# Reading a nanobody's interface with an anti-sigma factor antagonist

The starting design is a nanobody that lays its CDR2 loop along a strand of the target, an anti-sigma factor antagonist from Planctomycetota. All structures here are computed, and the outcomes reflect predictions rather than measured affinities.

Target: MGPGASTALVEAVGDIDMQRSADFQRGLMEVLDRRPRQIVVDLSGVAYMDSSGVASLVKLLARVRREKIGLRLAGLTSRVRSVFEITRLDSVFDIFGSAQEALQP

Starting nanobody: QVQLVESGGGLVQAGGSLRLSCAASGYDVDKYNMGWFRQAPGKEREGVAAMYVKAGIKLYADSVKGRFTISRDKGKNTVYLQMDSLKPEDTATYYCAATPKGISFDEFDQWGQGTQVTVSS

In silico complex, binder last:
């Protein structure tokens, strides 16, 4: 995991709700502490996300912008996509159909 | 007492696949972070893949992303590393590791004996 040239692939597994969101956020922050050039978050394994999970992703976005790290989201399931659309976050994140697509330059 | 036993290593041609298994005893794989590490001769041990249960994430090293998958079978208390599209550079001794906390590869404190993977060109 080298600085400046690496892409970190993070697969989120299971629902991201109030009980999980603080640990999820901490995990994402520890990935960023390794200073990747880009992080890809694969959400294809996430069937459900509530407002606390959304808040974790917004905090991730704020940090990557501050540190000039690339951020791509991938594989939004239908329920999660609906949450993004209702909250207008679909226009804020770079969203890809799959992790394979998001890992392309 | 926590015990980790790796299996599934062997010799394989480049482009081939292997699945490594890590049988765990003395703890529930759902309650620990699990990881796979590897060490090639003359190189430092490096993290390959990790499953961070509390965080709900899997993390992969850049060199294996898209080719390797970590997974678990709760019923067998076993963690797997599926290795596809193998390259000669993947030749190493592979170790299973566990820790109850953190997501840093540097924080793993329970280790198996290792299983050899050799990828021929």
């Amino acid at each position: 995991m080298g600085p400046g040239a690496s892409t970190a692939l993070v697969e989120a597994v299971g629902d991201i709700d109030m009980q999980r969101s603080a640990d999820f956020q901490r995990g994402l922050m520890e990935v960023l502490d390794r200073r990747p050039r880009q992080i890809v978050v694969d959400l294809s394994g996430v069937a459900y996300m509530d407002s606390s999970g959304v808040a974790s992703l917004v905090k991730l976005l704020a940090r990557v912008r501050r540190e000039k790290i690339g951020l791509r989201l991938a594989g939004l399931t239908s329920r999660v996509r609906s949450v993004f659309e209702i909250t207008r976050l679909d226009s804020v994140f770079d969203i890809f159909g799959s992790a394979q697509e998001a890992l392309q330059p | 007492q926590v015990q980790l036993v790796e299996s599934g290593g062997g010799l394989v041609q480049a482009g081939g696949s292997l699945r490594l298994s890590c049988a765990a005893s003395g703890y529930d794989v759902d309650k620990y972070n699990m990881g796979w590490f590897r060490q090639a001769p003359g190189k430092e041990r490096e993290g390959v893949a990790a499953m961070y249960v509390k965080a709900g994430i899997k993390l992969y090293a850049d060199s294996v992303k898209g080719r390797f998958t970590i997974s678990r079978d709760k019923g067998k208390n076993t963690v797997y590393l599926q290795m596809d599209s193998l390259k000669p550079e993947d030749t190493a001794t592979y170790y299973c590791a566990a820790t109850p906390k953190g997501i840093s590869f540097d924080e793993f404190d329970q280790w198996g004996q290792g299983t050899q993977v050799t990828v021929s060109s």

Numbering runs sequentially along each chain, not by an antibody scheme. The binder's Gly56 and Lys58 form backbone hydrogen bonds with the target's Val13 and Glu11. Its Ile57 and Leu59 face the groove between that strand and a helix, and CDR3 touches the helix. Each trial modifies the incumbent, the best design so far.

## CDR2 and the target's strand

Trial 1. What is the binding outcome of K54R?

Result: Predicted binding is essentially unchanged. In CDR2, Lys54 packs against the target's Asp23. Arginine adds a salt bridge there but also approaches the target's positive Arg26, so attraction and repulsion may cancel. The starting design stays.

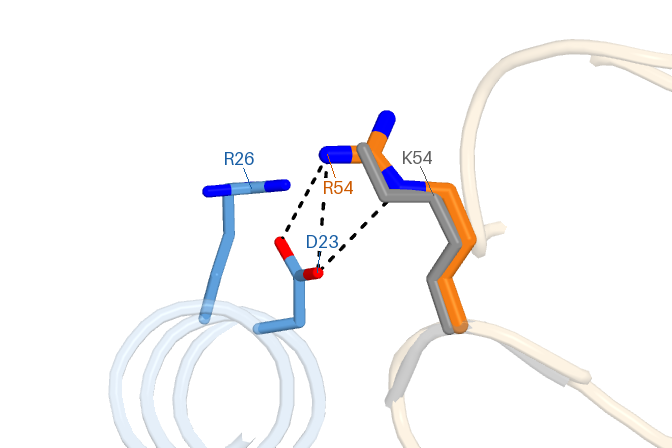
K54R beside Asp23 and Arg26, with the old side chain gray, the new one orange and target residues blue. These views use one predicted model apiece and draw its polar contacts as dashes; the description keeps to bonds found in a majority of the models.

Trial 2. Does the variant with K58A, P100L, G102P and I103T gain or lose affinity?

Result: Neither; predicted affinity is conserved. Ala58 gives up packing on the target's Glu11 and Val13 but keeps the backbone bond, which needs no side chain. In CDR3, Thr103 loses touch with the target's Glu30, while positions 100 and 102 have no steady contact either way. Nothing is kept.

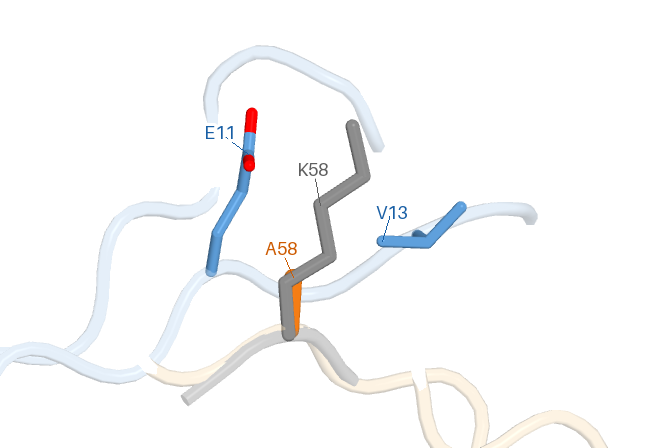
K58A beside the target's Glu11 and Val13.

Trial 3. Would A55S, G56D, I57P and L59T together bind less well than the incumbent?

Result: Yes, far less well in the prediction, with no reliable pose. Proline replaces the isoleucine resting on the target's Val10, Phe24 and Gly27, and may distort the paired backbone. With four CDR2 substitutions at once, the cause is uncertain, and all are dropped.

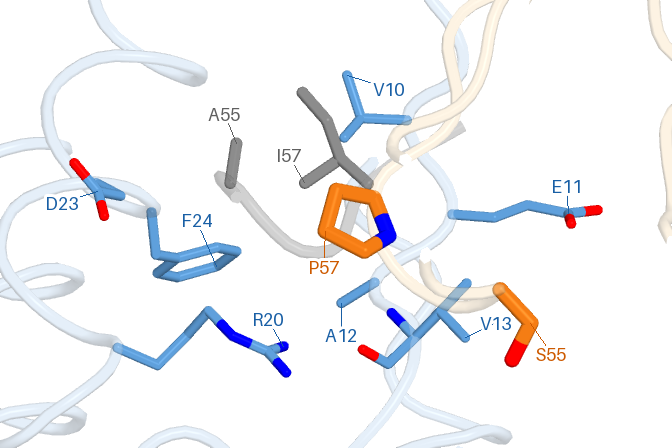
I57P and A55S overlaid on the incumbent's pose, near the target's Val10, Asp23 and Phe24.

Trial 4. How does A55L affect binding?

Result: Modelled binding holds about level. Ala55 only grazes the target's helix, and with leucine the binder slides. The backbone of Gly56 and Lys58 now pairs with the target's Glu11 and Leu9, apparently trading one register for a comparable one. The incumbent stands.

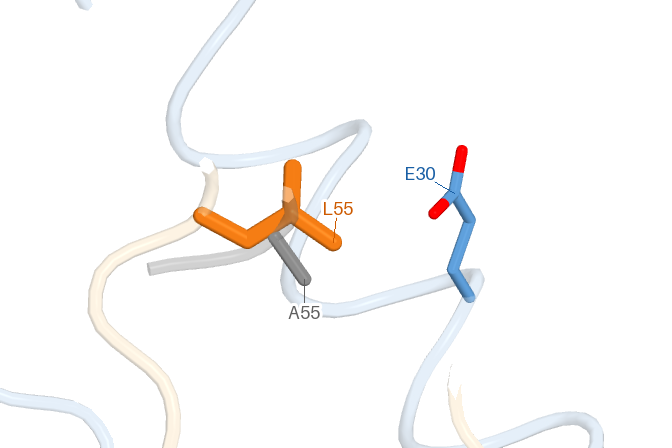
A55L near the target's Glu30, with the old binder overlaid on the new pose.

Trial 5. Is affinity gained or lost with D30S and G56Q?

Result: Predicted affinity is gained. Gln56 retains glycine's backbone bond, while its amide side chain hydrogen-bonds to the backbone of the target's Val13 and Asp15. It also packs on the target's Ile16 and Arg20. Position 30, in CDR1, has no steady contact, making glutamine the likelier contributor. This becomes the incumbent.

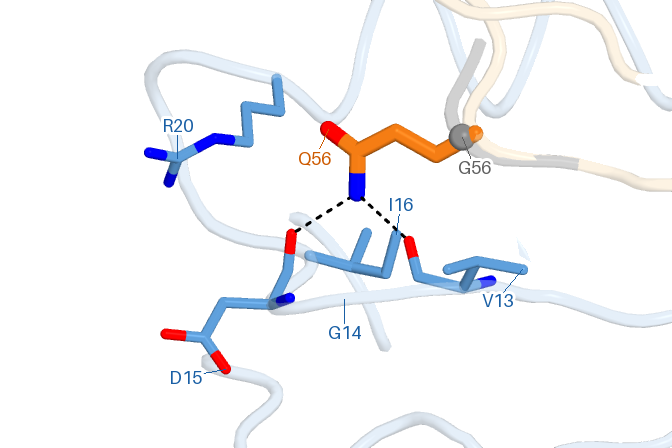
G56Q among the target's Val13, Asp15, Ile16 and Arg20.

Trial 6. Would K54F, Q56M, I57V and F105L weaken binding?

Result: Yes, the predicted loss is large. Methionine cannot reproduce glutamine's side-chain hydrogen bonds, and the binder shifts along the strand. Phe54 leaves the target's Asp23, Val57 loses its Phe24, and Leu105 only brushes the Glu30 that Phe105 packed against. The set is discarded.

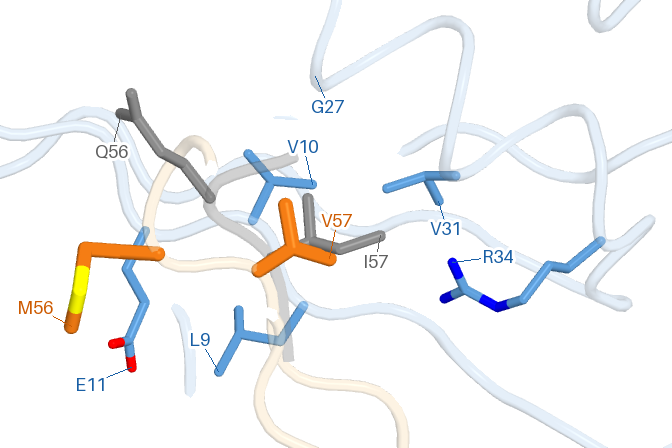
Q56M and I57V near the target's Val10, Glu11 and Val31, with the old binder overlaid on the new pose.

## The groove and the helix face

Trial 7. What do I57V and I103L do to binding?

Result: Predicted binding is impaired. Valine, one carbon shorter, still meets the target's Val10 and Phe24 but misses Gly27. Leu103 gains packing on the target's Glu30, which Ile103 lacks in this incumbent. A less well filled groove may outweigh that gain, and neither is kept.

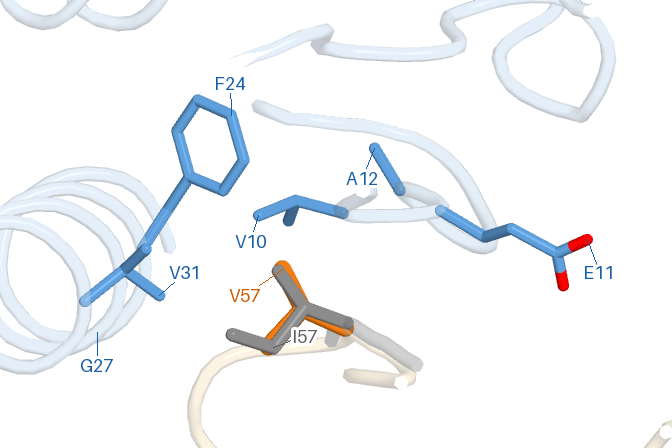
I57V beside the target's Val10, Phe24 and Gly27.

Trial 8. Do Y52L, A55L, K58W and F105Q raise or lower affinity?

Result: They lower predicted affinity greatly, leaving no trustworthy pose. Bulky tryptophan replaces the lysine lying over the target's Glu11 and Val13, next to a leucine that earlier shifted the binder. Crowding is plausible but unproven, and the incumbent remains.

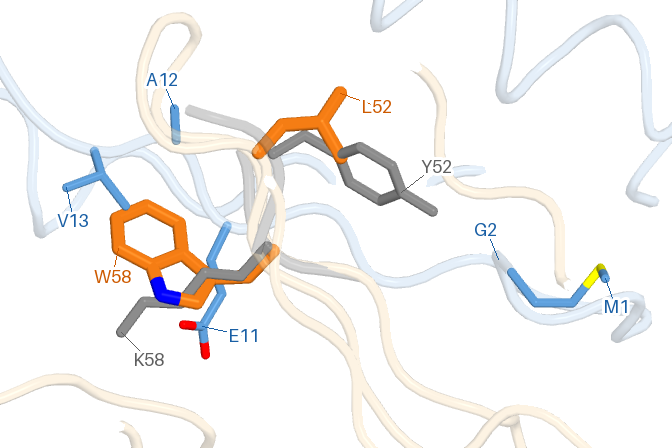
K58W and Y52L overlaid on the incumbent's pose, near the target's Met1, Glu11 and Val13.

Trial 9. Would K31T, Q56G, I103F and E107D bind less well?

Result: Yes, computed binding is weaker. Phe103 spreads over the target's Asp23, Arg26, Gly27 and Glu30, but Gly56 retains only its backbone bond. Positions 31 and 107 have no steady contact, so the missing glutamine is the likeliest cost. The variant is set aside.

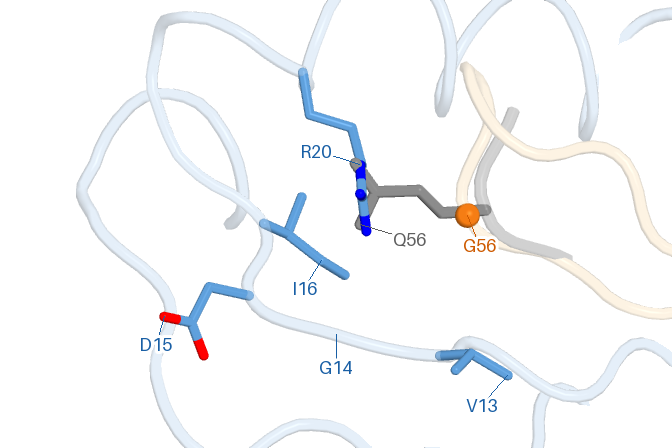
Q56G beside the target's Val13, Asp15, Ile16 and Arg20.

Trial 10. How does binding respond to F105Q?

Result: It is predicted to stay much the same. Glutamine gives up the ring's packing on the target's Glu30, suggesting that this CDR3 contact contributes little. Phe105 stays.

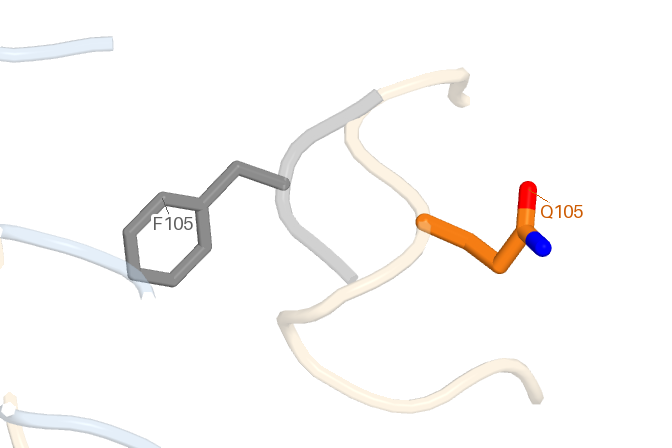
F105Q with the old binder overlaid on the new pose, and no target residue close enough to draw.

Trial 11. Does I103T gain or lose affinity?

Result: Neither, in the model. The threonine hydroxyl bonds to the target's Glu30, but the binder's Asp106 loses a salt bridge to the target's Arg34, perhaps an even exchange. It is not adopted.

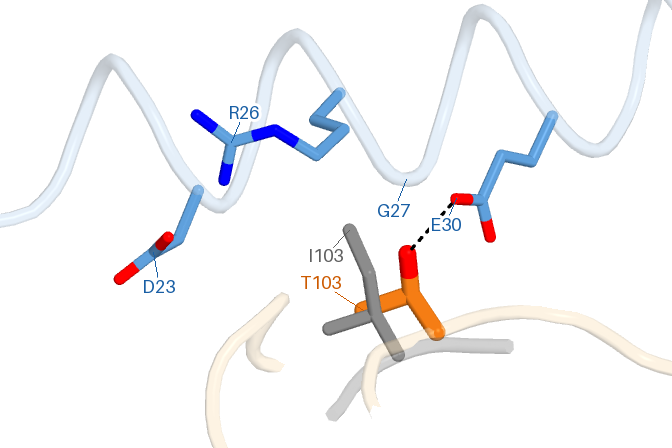
I103T near the target's Arg26, Gly27 and Glu30.

Trial 12. Would Q56G with I103T bind less well?

Result: Yes, predicted binding falls. Gly56 again forfeits the side-chain contacts around the target's Asp15, and Thr103 makes no steady contact. Since I103T alone is neutral, the comparison points to Q56G. The incumbent holds.

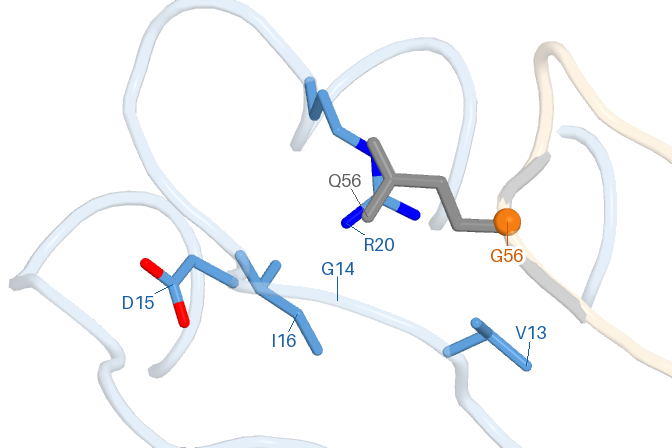
Q56G near the target's Val13, Asp15 and Arg20.

## Along and around the paired strands

Trial 13. What is the binding outcome of Y52F?

Result: Little change is predicted. In CDR2, Tyr52 merely brushes the target's Met1, and phenylalanine has no steady contact, so the hydroxyl seems dispensable. The substitution is not carried forward.

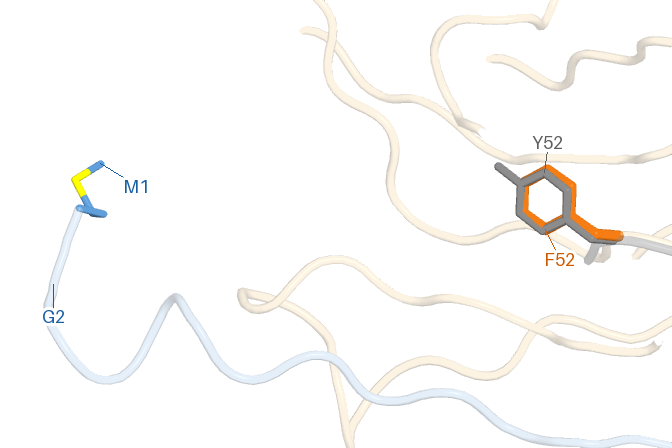
Y52F near the target's Met1 and Gly2.

Trial 14. Is affinity gained or lost with K54I and L59D?

Result: Much predicted affinity is lost, and no dependable pose emerges. Isoleucine removes the positive charge beside the target's Asp23, while aspartate puts a charge where Leu59 touched its nonpolar Val10 and Val31. Either could be responsible, and both are dropped.

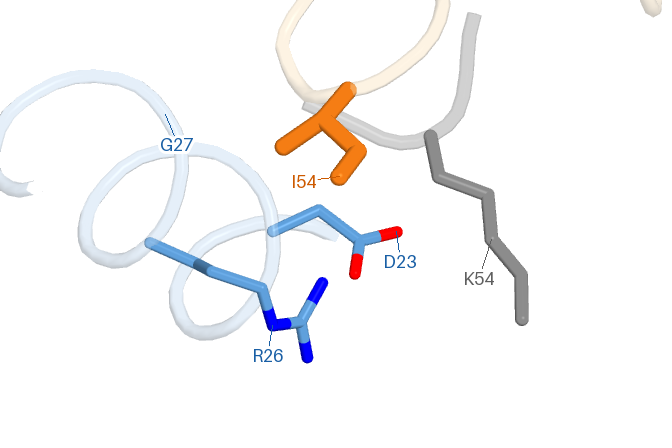
K54I overlaid near the target's Asp23, Arg26 and Gly27.

Trial 15. Would K58I, K101D, I103F and E107D weaken binding?

Result: No, they are predicted to strengthen it. Phe103 lays its broad ring across the target's helix from Asp23 to Glu30, this time with Gln56 present, and the binder's Ser104 gains a hydrogen bond to the target's Arg34. Ile58 keeps the backbone bond but loses lysine's packing, while Asp101 and Asp107 have no steady contact. The ring is a plausible source of the gain, though it is not isolated. All four enter the incumbent.

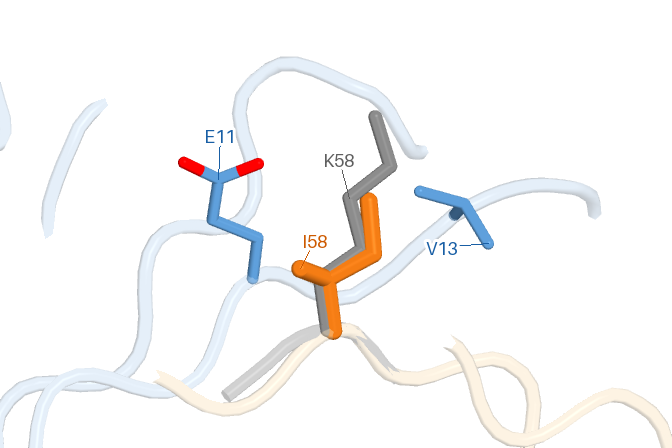
K58I beside the target's Glu11 and Val13.

Trial 16. How does K31T affect binding?

Result: Computed binding is about the same. Neither side chain at this CDR1 position steadily touches the target, so Lys31 remains.

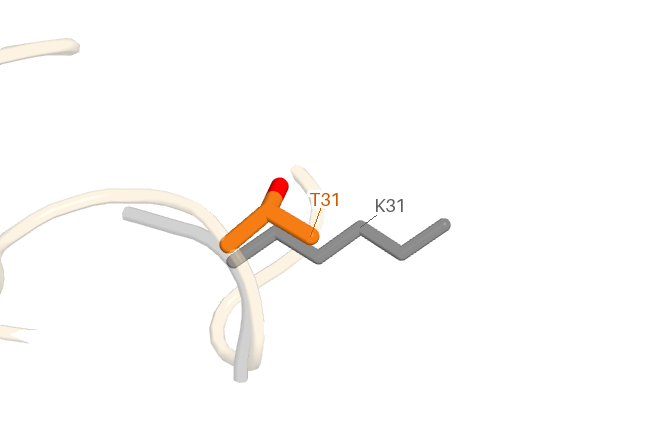
K31T, with no target residue close enough to draw.

Trial 17. Does L59T raise or lower affinity?

Result: It raises predicted affinity. Leucine packed on the target's Val31, whereas threonine only skims Leu9, Val10 and Val31. The neighbouring framework residue Tyr60 regains a hydrogen bond to the target's Glu11. Threonine's branched side chain suits strands and may help the pairing, though the contacts do not fully explain the gain. This is the new incumbent.

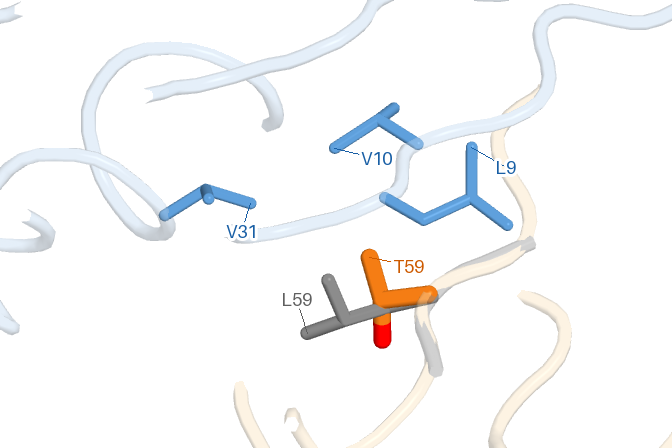
L59T beside the target's Leu9, Val10 and Val31.

Trial 18. Would I58T and F103D bind less well?

Result: Yes, by a wide predicted margin. Aspartate replaces the ring with a negative charge near the target's acidic Asp23 and Glu30, and makes no steady contact. Thr58 loses the packing on the target's Val13 that Ile58 makes in this incumbent. The pose shifts, breaking Gln56's side-chain bonds to the target backbone. Both are rejected.

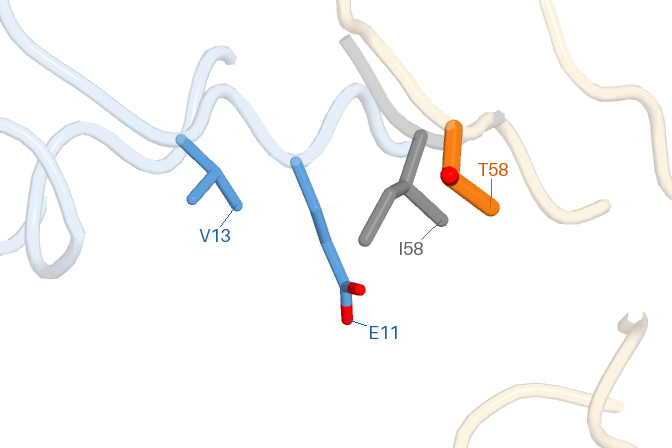
I58T beside the target's Glu11 and Val13.

Trial 19. What do Y52F and Q56G do to binding?

Result: Predicted binding is roughly unchanged. Position 52 makes no steady contact, and Gly56 sheds glutamine's contacts as before. However, the backbone of Lys54 now bonds to the target's Arg20, and Phe103 and Phe105 gain packing on its Gly27 and Arg34. These may compensate, so glutamine's value seems to depend on its surroundings. The incumbent is retained.

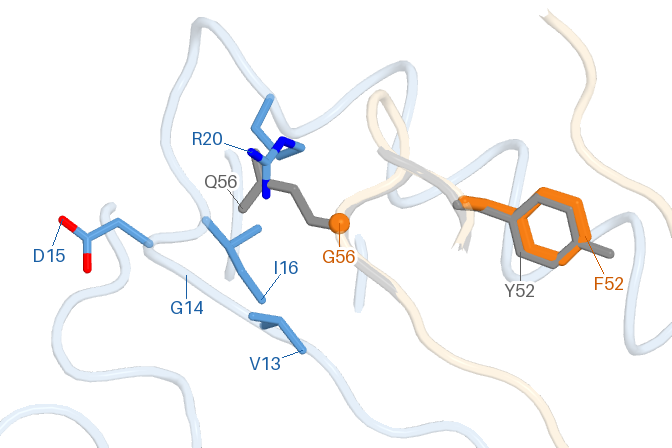
Q56G and Y52F, with the target's Val13, Asp15, Ile16 and Arg20.

## The whole interface

The best design comes from trial 17 and carries D30S, G56Q, K58I, L59T, K101D, I103F and E107D. It is predicted to bind far better than the start, with a confidently modelled interface.

Final nanobody: QVQLVESGGGLVQAGGSLRLSCAASGYDVSKYNMGWFRQAPGKEREGVAAMYVKAQIITYADSVKGRFTISRDKGKNTVYLQMDSLKPEDTATYYCAATPDGFSFDDFDQWGQGTQVTVSS

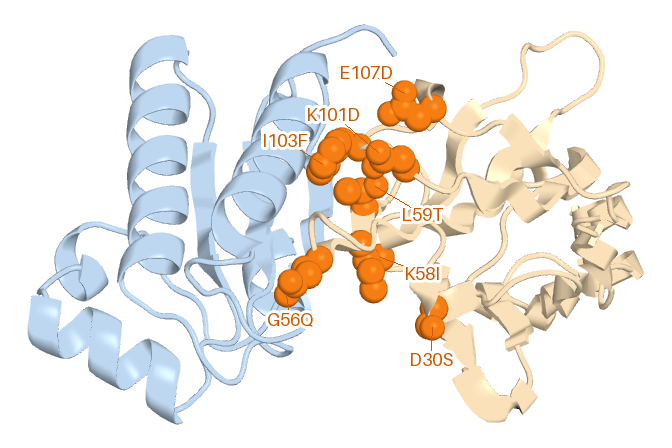
The final complex, with the target pale blue, the binder pale orange and side chains that differ from the start as orange spheres.

The predictions favor a binder whose positions 56, 58 and 60 pair through their backbone with the target's Val13, Glu11 and Leu9. Framework residues Asp62 and Lys65 extend the contact toward the target's Thr7. Glutamine at 56 adds hydrogen bonds at the strand's far end, although glycine can match it in one setting. Isoleucine at 57 fills the nonpolar groove, and threonine does better than leucine at 59 in the design where it is tested alone. Against the helix, the favored designs have a positive side chain at 54 and an aromatic ring at 103.

Single substitutions at binder positions 31, 52 and 105 make little predicted difference. The choices to avoid, all inferred from combined substitutions, are proline or valine at 57, hydrophobic residues at 54, tryptophan at 58, and aspartate at 59 or 103.